Interviewer: What is the target, and where does the binder sit?

Designer: It is a bacterial hydrolase of the alpha/beta fold family. A 65-residue minibinder sits against a site made mostly of loops, with some helical surface. The structures are computed, so every effect on binding is a prediction rather than a measurement.

Interviewer: The target sequence is: MNTKNKNAIILHGTADSPNDFWFPSLKKDLEAQGYEVWLPELPNAKFPNRKDWLSFLLENGTFAENTVIIGHSAGAQIILSLLEKLEVKIKQAIMVSGYAKALRREEGSEKNVDEYNWEAIKPKCEKFIFINSDNDPWTCDDTQGRIMFDKLGGMQIILHEGHMGSNYCNQPYKEFPLLSKLID

The starting binder is: SFLEEFLAKTDEELAAMSIEEAKDLAIEAQSYAFNQFDDPKTPEAKEHNAKLQILYDVLGGNAPA

Structure prediction before any mutation:
Amino acid sequence: MNTKNKNAIILHGTADSPNDFWFPSLKKDLEAQGYEVWLPELPNAKFPNRKDWLSFLLENGTFAENTVIIGHSAGAQIILSLLEKLEVKIKQAIMVSGYAKALRREEGSEKNVDEYNWEAIKPKCEKFIFINSDNDPWTCDDTQGRIMFDKLGGMQIILHEGHMGSNYCNQPYKEFPLLSKLID
Amino acid sequence: SFLEEFLAKTDEELAAMSIEEAKDLAIEAQSYAFNQFDDPKTPEAKEHNAKLQILYDVLGGNAPA
């Protein structure tokens, strides 16, 4: 019955799972809109590694001109690395509580803003949306969204919604209806 | 390097950290493990992540961010 050519990928963050926060609710909403939705459990989520996550996504994911990818926190950051490597242009990337500048940077320990190949990333996606809260408790805030917006263009949305899902902060955030309205 | 400094912390020192200190250090350790290990299965990467688990325990079993 999969006659549709549109798919969505939803990517959780560190130590999270496909059953957390707004991920199941968004999956359900997008399926009702005719998307084939992949909401994987990313490998070793408690101790994520960018190269492992990237390999997993490239080996198992479907990427096409009508693909939409939505990521939360580290699951948003991995989209940057993924787009660098993709050989196709996807429709949309939505980065929720995402970041490009290292969190709590220590000298010599982080991939920095200047280390991303922004010129390779930008042509790999038609629409970028960056959603960050000005009160994010982990510094995944609107300054991060602005960095990515300045490099990639698209849309920056600033909220006051903490991390938009956090077990540590007791923020269950079980629904995020804005997201399905931003996805065509 | 962050890795050398982090691995130099004893398990007892990590377990005794305040909530705020453990939170800040866990975020840095997570970011380091995510971005800097070419192979997360090396003994050094496993030691790093074992120490990071101690920080998660200080934080009530939850990873920050």
């Amino acid at each position: 019955m999969n006659t549709k050519n549109k798919n969505a990928i939803i990517l959780h963050g560190t130590a999270d799972s496909p059953n957390d926060f707004w991920f199941p609710s968004l999956k359900k909403d997008l399926e009702a809109q005719g998307y084939e939705v992949w909401l994987p459990e990313l490998p070793n989520a408690k101790f994520p590694n960018r190269k492992d996550w990237l390999s997993f996504l490239l080996e198992n994911g479907t990427f096409a001109e009508n693909t939409v990818i939505i990521g939360h926190s580290a699951g948003a950051q991995i989209i940057l690395s993924l787009l660098e490597k993709l050989e196709v242009k996807i429709k949309q990337a939505i980065m929720v509580s995402g970041y490009a500048k290292a969190l709590r940077r220590e000298e010599g320990s982080e991939k920095n803003v200047d280390e991303y190949n922004w010129e390779a990333i930008k042509p790999k996606c038609e629409k970028f949306i960056f959603i960050n809260s000005d009160n994010d408790p982990w510094t995944c805030d609107d300054t991060q969204g602005r960095i990515m917006f300045d490099k990639l263009g698209g849309m920056q949305i600033i909220l006051h919604e903490g991390h938009m899902g956090s077990n540590y902060c007791n923020q269950p955030y079980k629904e995020f209806p804005l997201l399905s309205k931003l996805i065509d | 390097s962050f890795l050398e400094e982090f691995l130099a912390k004893t398990d007892e020192e990590l377990a005794a950290m305040s909530i705020e200190e453990a939170k800040d250090l866990a975020i840095e350790a997570q970011s380091y493990a995510f971005n800097q290990f070419d192979d997360p299965k090396t003994p050094e990467a496993k030691e790093h992540n074992a120490k990071l688990q101690i920080l998660y325990d200080v934080l009530g079993g939850n990873a920050p961010a």

In binder helix 3, A33 hydrogen-bonds through its backbone to target N49, while binder loop residue A63 grazes target A15 and Y168. Is A33K/A63V predicted to compromise recognition?

Designer: Yes, severely, and no reliable pose emerges. Lysine may be too long for position 33, but this variant cannot separate the substitutions. The starting design stays.

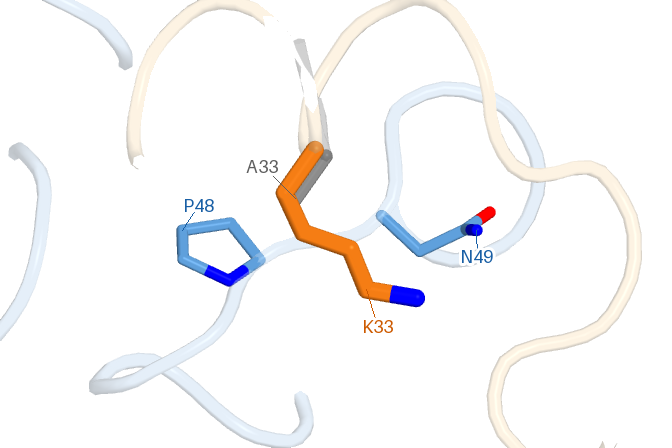
A33K beside target P48 and N49, with the old side chain gray, the new one orange and target residues blue. The close-ups each come from a single predicted structure, whose polar contacts are dashed; only those that persist from model to model count as bonds in the text.

Interviewer: In the same helix, S31 hydrogen-bonds to target E110. Binder F34 nestles against target P48, N49, R50, W53 and Q77, with a backbone-to-backbone hydrogen bond to R50. Could you tell me whether S31T/F34D improves predicted affinity?

Designer: No, it drops sharply, and the binder's placement is uncertain. Losing the ring is a plausible cause, though threonine could contribute.

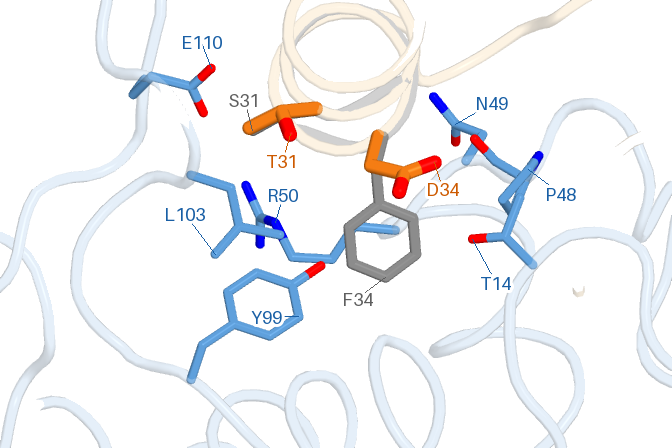
S31T/F34D overlaid on the earlier pose, near target P48, N49, R50 and E110.

Interviewer: Does F34D alone, replacing that same ring, weaken or strengthen modelled binding?

Designer: It weakens it greatly, again with no dependable pose. This substitution is damaging by itself, probably because a short, charged side chain cannot replace the ring's broad packing surface.

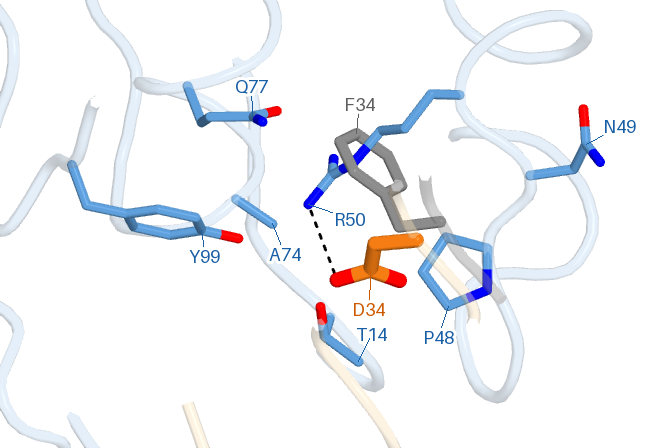
F34D with target P48, N49, R50 and Q77.

Interviewer: L59, in binder helix 4, rests against target Y168. Does L59E compromise recognition in the model?

Designer: Yes, predicted recognition suffers. Glutamate still reaches Y168, but a carboxylate is presumably a poorer partner for an aromatic ring than leucine is.

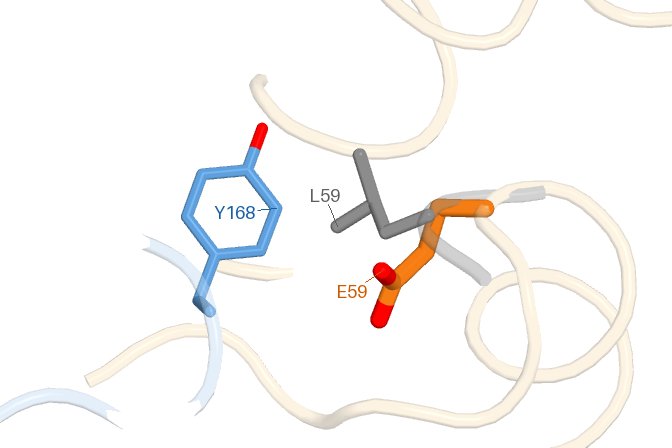
L59E beside target Y168.

Interviewer: Back at binder F34, against the target's P48 to R50 stretch, does F34E improve predicted affinity?

Designer: No, it falls steeply. Glutamate keeps the P48 contact and the backbone bond to R50, and adds hydrogen bonds to target T14 and Y99. However, the ring's other packing disappears, as does binder A33's bond to target N49. The new polar contacts apparently cannot repay those losses.

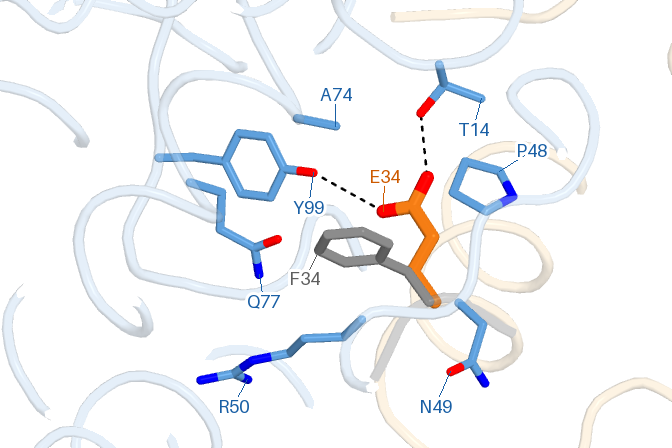
F34E among target T14, P48, R50 and Y99.

Interviewer: I19, in binder helix 3, only brushes target Y168. Does I19R weaken or strengthen computed binding?

Designer: It strengthens it, making this the best design so far. Arginine also hardly reaches Y168, so its own contacts don't explain the gain. Elsewhere, binder E28 gains a salt bridge to target R105 and no longer sits near the like charge of target E106, suggesting an indirect effect.

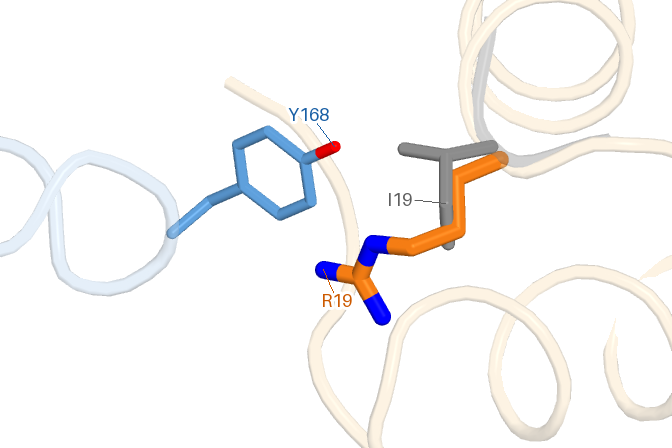
I19R with target Y168.

Interviewer: With I19R carried forward, consider binder Y56 in helix 4. It lies against target K46 and F47 and hydrogen-bonds to the K46 backbone. Is Y56W expected to compromise recognition?

Designer: Yes, predicted recognition is poorer. Tryptophan touches both residues but loses the hydrogen bond, which suggests that tyrosine's hydroxyl matters here.

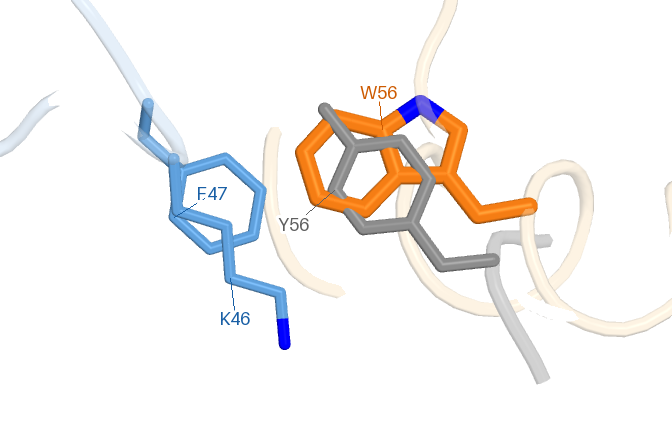
Y56W beside target K46 and F47.

Interviewer: A turn away, binder Q53 hydrogen-bonds to target K46 and touches F47. Can you say whether Q53I improves predicted affinity?

Designer: No, it drops. Isoleucine retains the F47 contact, but its side chain cannot hydrogen-bond to K46, and that is the likely cost.

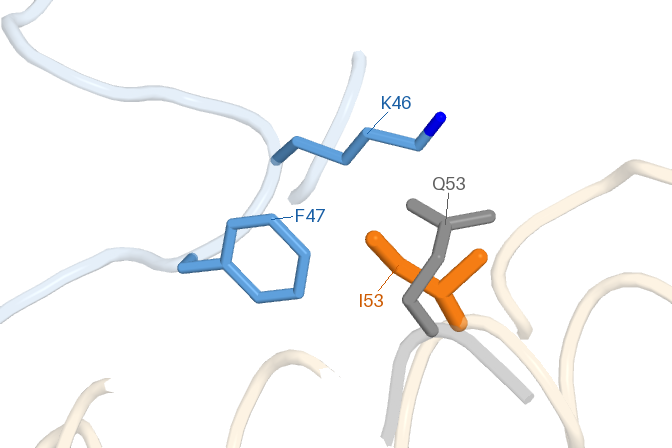
Q53I beside target K46 and F47.

Interviewer: In the binder's loops, P40 leans on target N49 and D52, and A63 skims target A15 and Y168. Does P40G/A63L weaken or strengthen modelled binding?

Designer: It weakens it. Glycine gives up most of proline's contact, while leucine meets target T14 and A15. Binder E28 also loses its bridge to target R105. A looser loop or awkward bulk at 63 could be responsible, but the effects aren't separated.

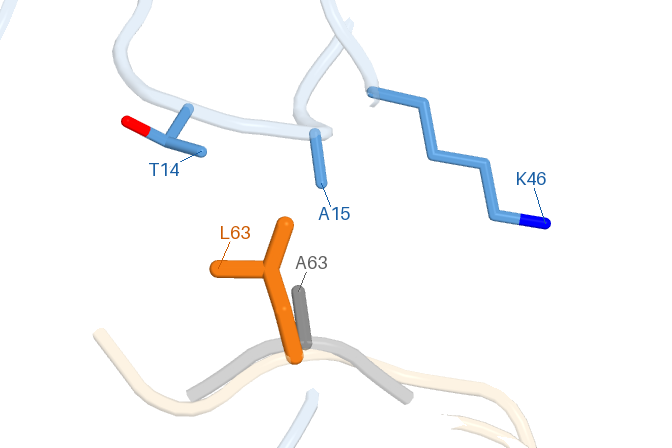
A63L near target T14, A15 and K46.

Interviewer: In the best design so far, binder A33 lightly touches target P48 and N49. Does A33W compromise predicted recognition?

Designer: Yes, badly, leaving no trustworthy pose. Together with the earlier lysine variant, this suggests there is little room where helix 3 approaches that target loop.

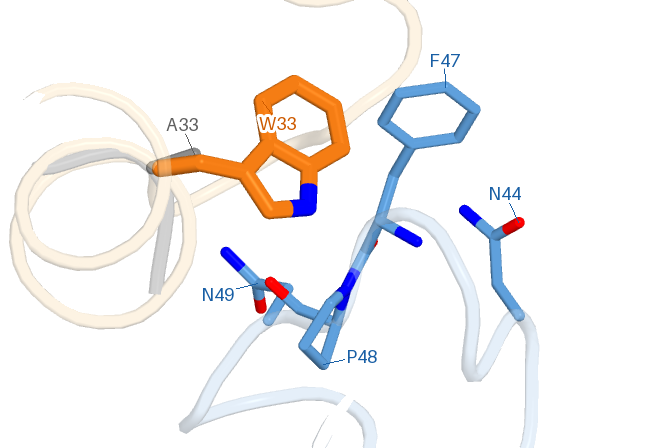
A33W overlaid on the earlier pose, with target N44, F47, P48 and N49.

Interviewer: I27, in binder helix 3, contacts target L103, R104 and W138. Would you tell me whether I27Y improves computed affinity?

Designer: No, it is about steady, and isoleucine stays. Tyrosine keeps L103 and W138, loses R104 and adds a hydrogen bond to the W138 backbone, apparently an even trade.

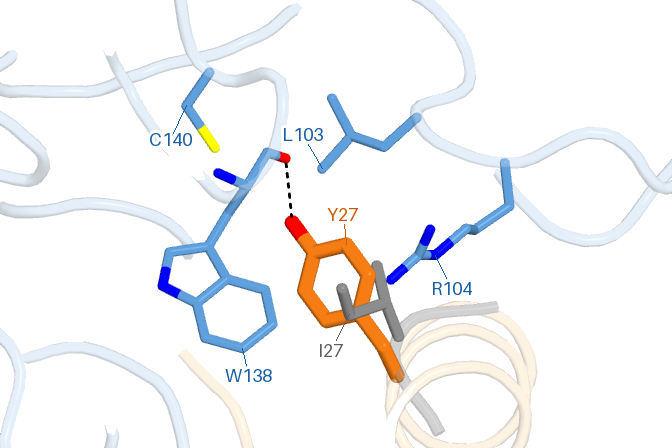
I27Y among target L103, R104, W138 and C140.

Interviewer: Its neighbor, binder E28, forms that salt bridge with target R105. Does E28D weaken or strengthen predicted binding?

Designer: It strengthens it, so E28D joins I19R. Aspartate pairs with target R104 instead, and binder D24 gains packing there too. The shorter acid may suit an arrangement with both aspartates around one arginine, despite the negative charge of target E106 nearby.

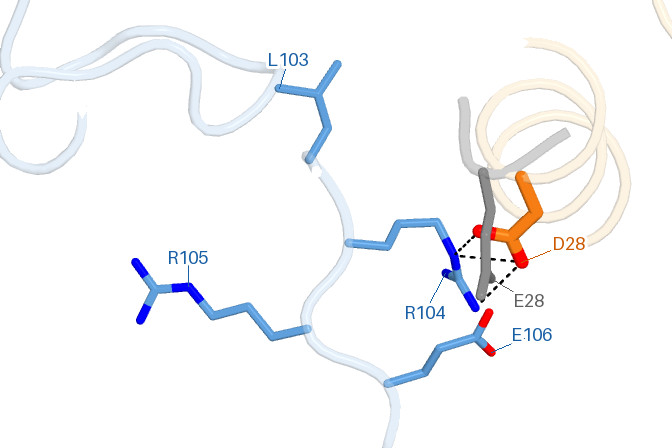
E28D with target L103, R104, R105 and E106.

Interviewer: Binder A63 still has only glancing contact with target A15 and Y168. Does A63T compromise modelled recognition?

Designer: Yes, it declines. Threonine settles against A15, but binder P64 loses contact with target Y168. Extra bulk may shift the tail, which would also fit the variants containing valine or leucine here.

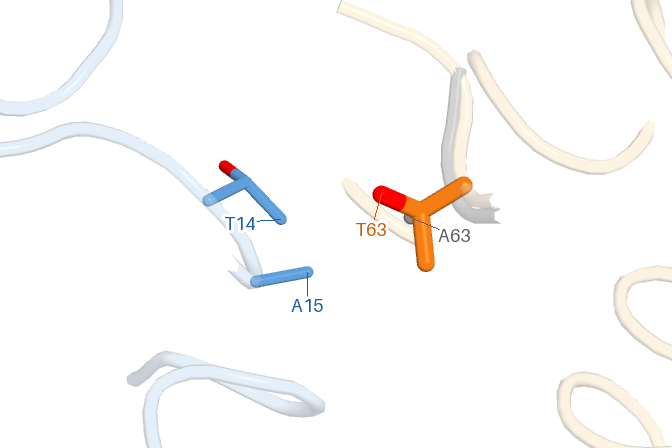
A63T beside target T14 and A15.

Interviewer: In that tail, binder P64 rests on target W138 and Y168. Does P64K improve expected affinity?

Designer: No, it drops. Lysine finds no lasting partner, and binder N62 also loses its packing against Y168. Proline probably supplies both a compact nonpolar surface and a restraint on the tail's shape.

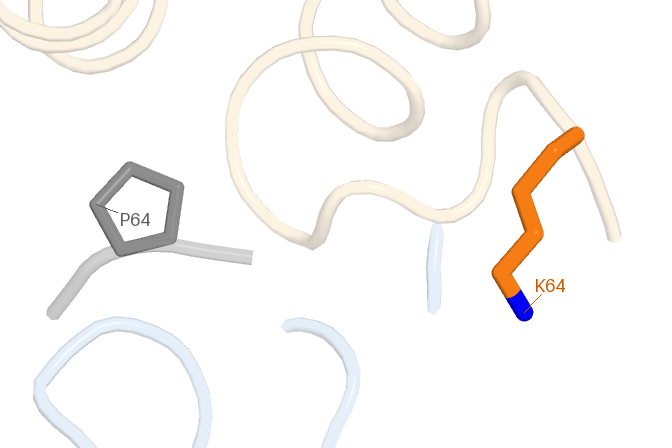
P64K, with the earlier binder overlaid on the new pose.

Interviewer: Binder F34 now contacts target P48, N49, R50 and W53. At the binder's tip, A65 touches target W138 and makes a backbone hydrogen bond to target H163. Does F34Y/A65P weaken or strengthen predicted binding?

Designer: It strengthens it, and both substitutions are kept. Tyrosine lies against target P48, N49, R50 and Q77, keeping the backbone bond to R50 and adding one to P48. Proline loses the H163 bond but fits against target Y99, L103, W138 and C140. Retained aromatic packing and a better seated tail may both help, though neither substitution can be credited alone.

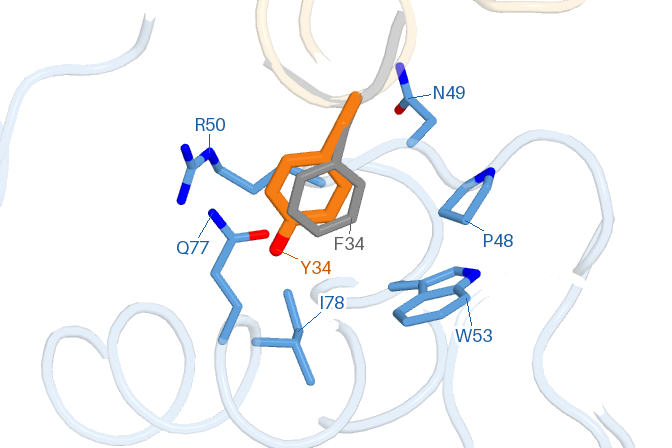
F34Y among target P48, N49, R50, W53 and Q77.

Interviewer: Which design is best overall?

Designer: The one carrying I19R/E28D/F34Y/A65P. It is predicted to bind far better than the start, with a confidently modelled interface. Its sequence is: SFLEEFLAKTDEELAAMSREEAKDLAIDAQSYAYNQFDDPKTPEAKEHNAKLQILYDVLGGNAPP

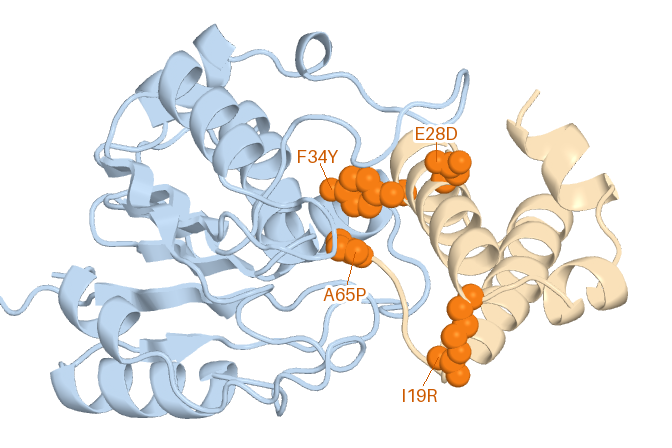
The final complex, with the target pale blue, the binder pale orange and the substituted side chains as orange spheres.

Interviewer: What does this target want from a binder?

Designer: The predictions favor an aromatic ring at binder position 34, against target P48 to R50, with a small alanine at 33. Nearby, binder D38 pairs with target K51, and binder P40 covers target N49 and D52. Target K46 and F47 suit side chains that combine packing with hydrogen bonding, especially tyrosine at 56. Glutamine is preferred to isoleucine at 53, although it is not among the final model's contacts.

Around target R104 and W138, they favor aspartates at binder positions 24 and 28, with isoleucine or tyrosine at 27. The best tail has prolines at 64 and 65 against W138. Arginine at 19 is also favored, for unclear reasons.

The predictions argue against acids at binder positions 34 and 59, added bulk at 33 and 63, tryptophan at 56 and lysine at 64.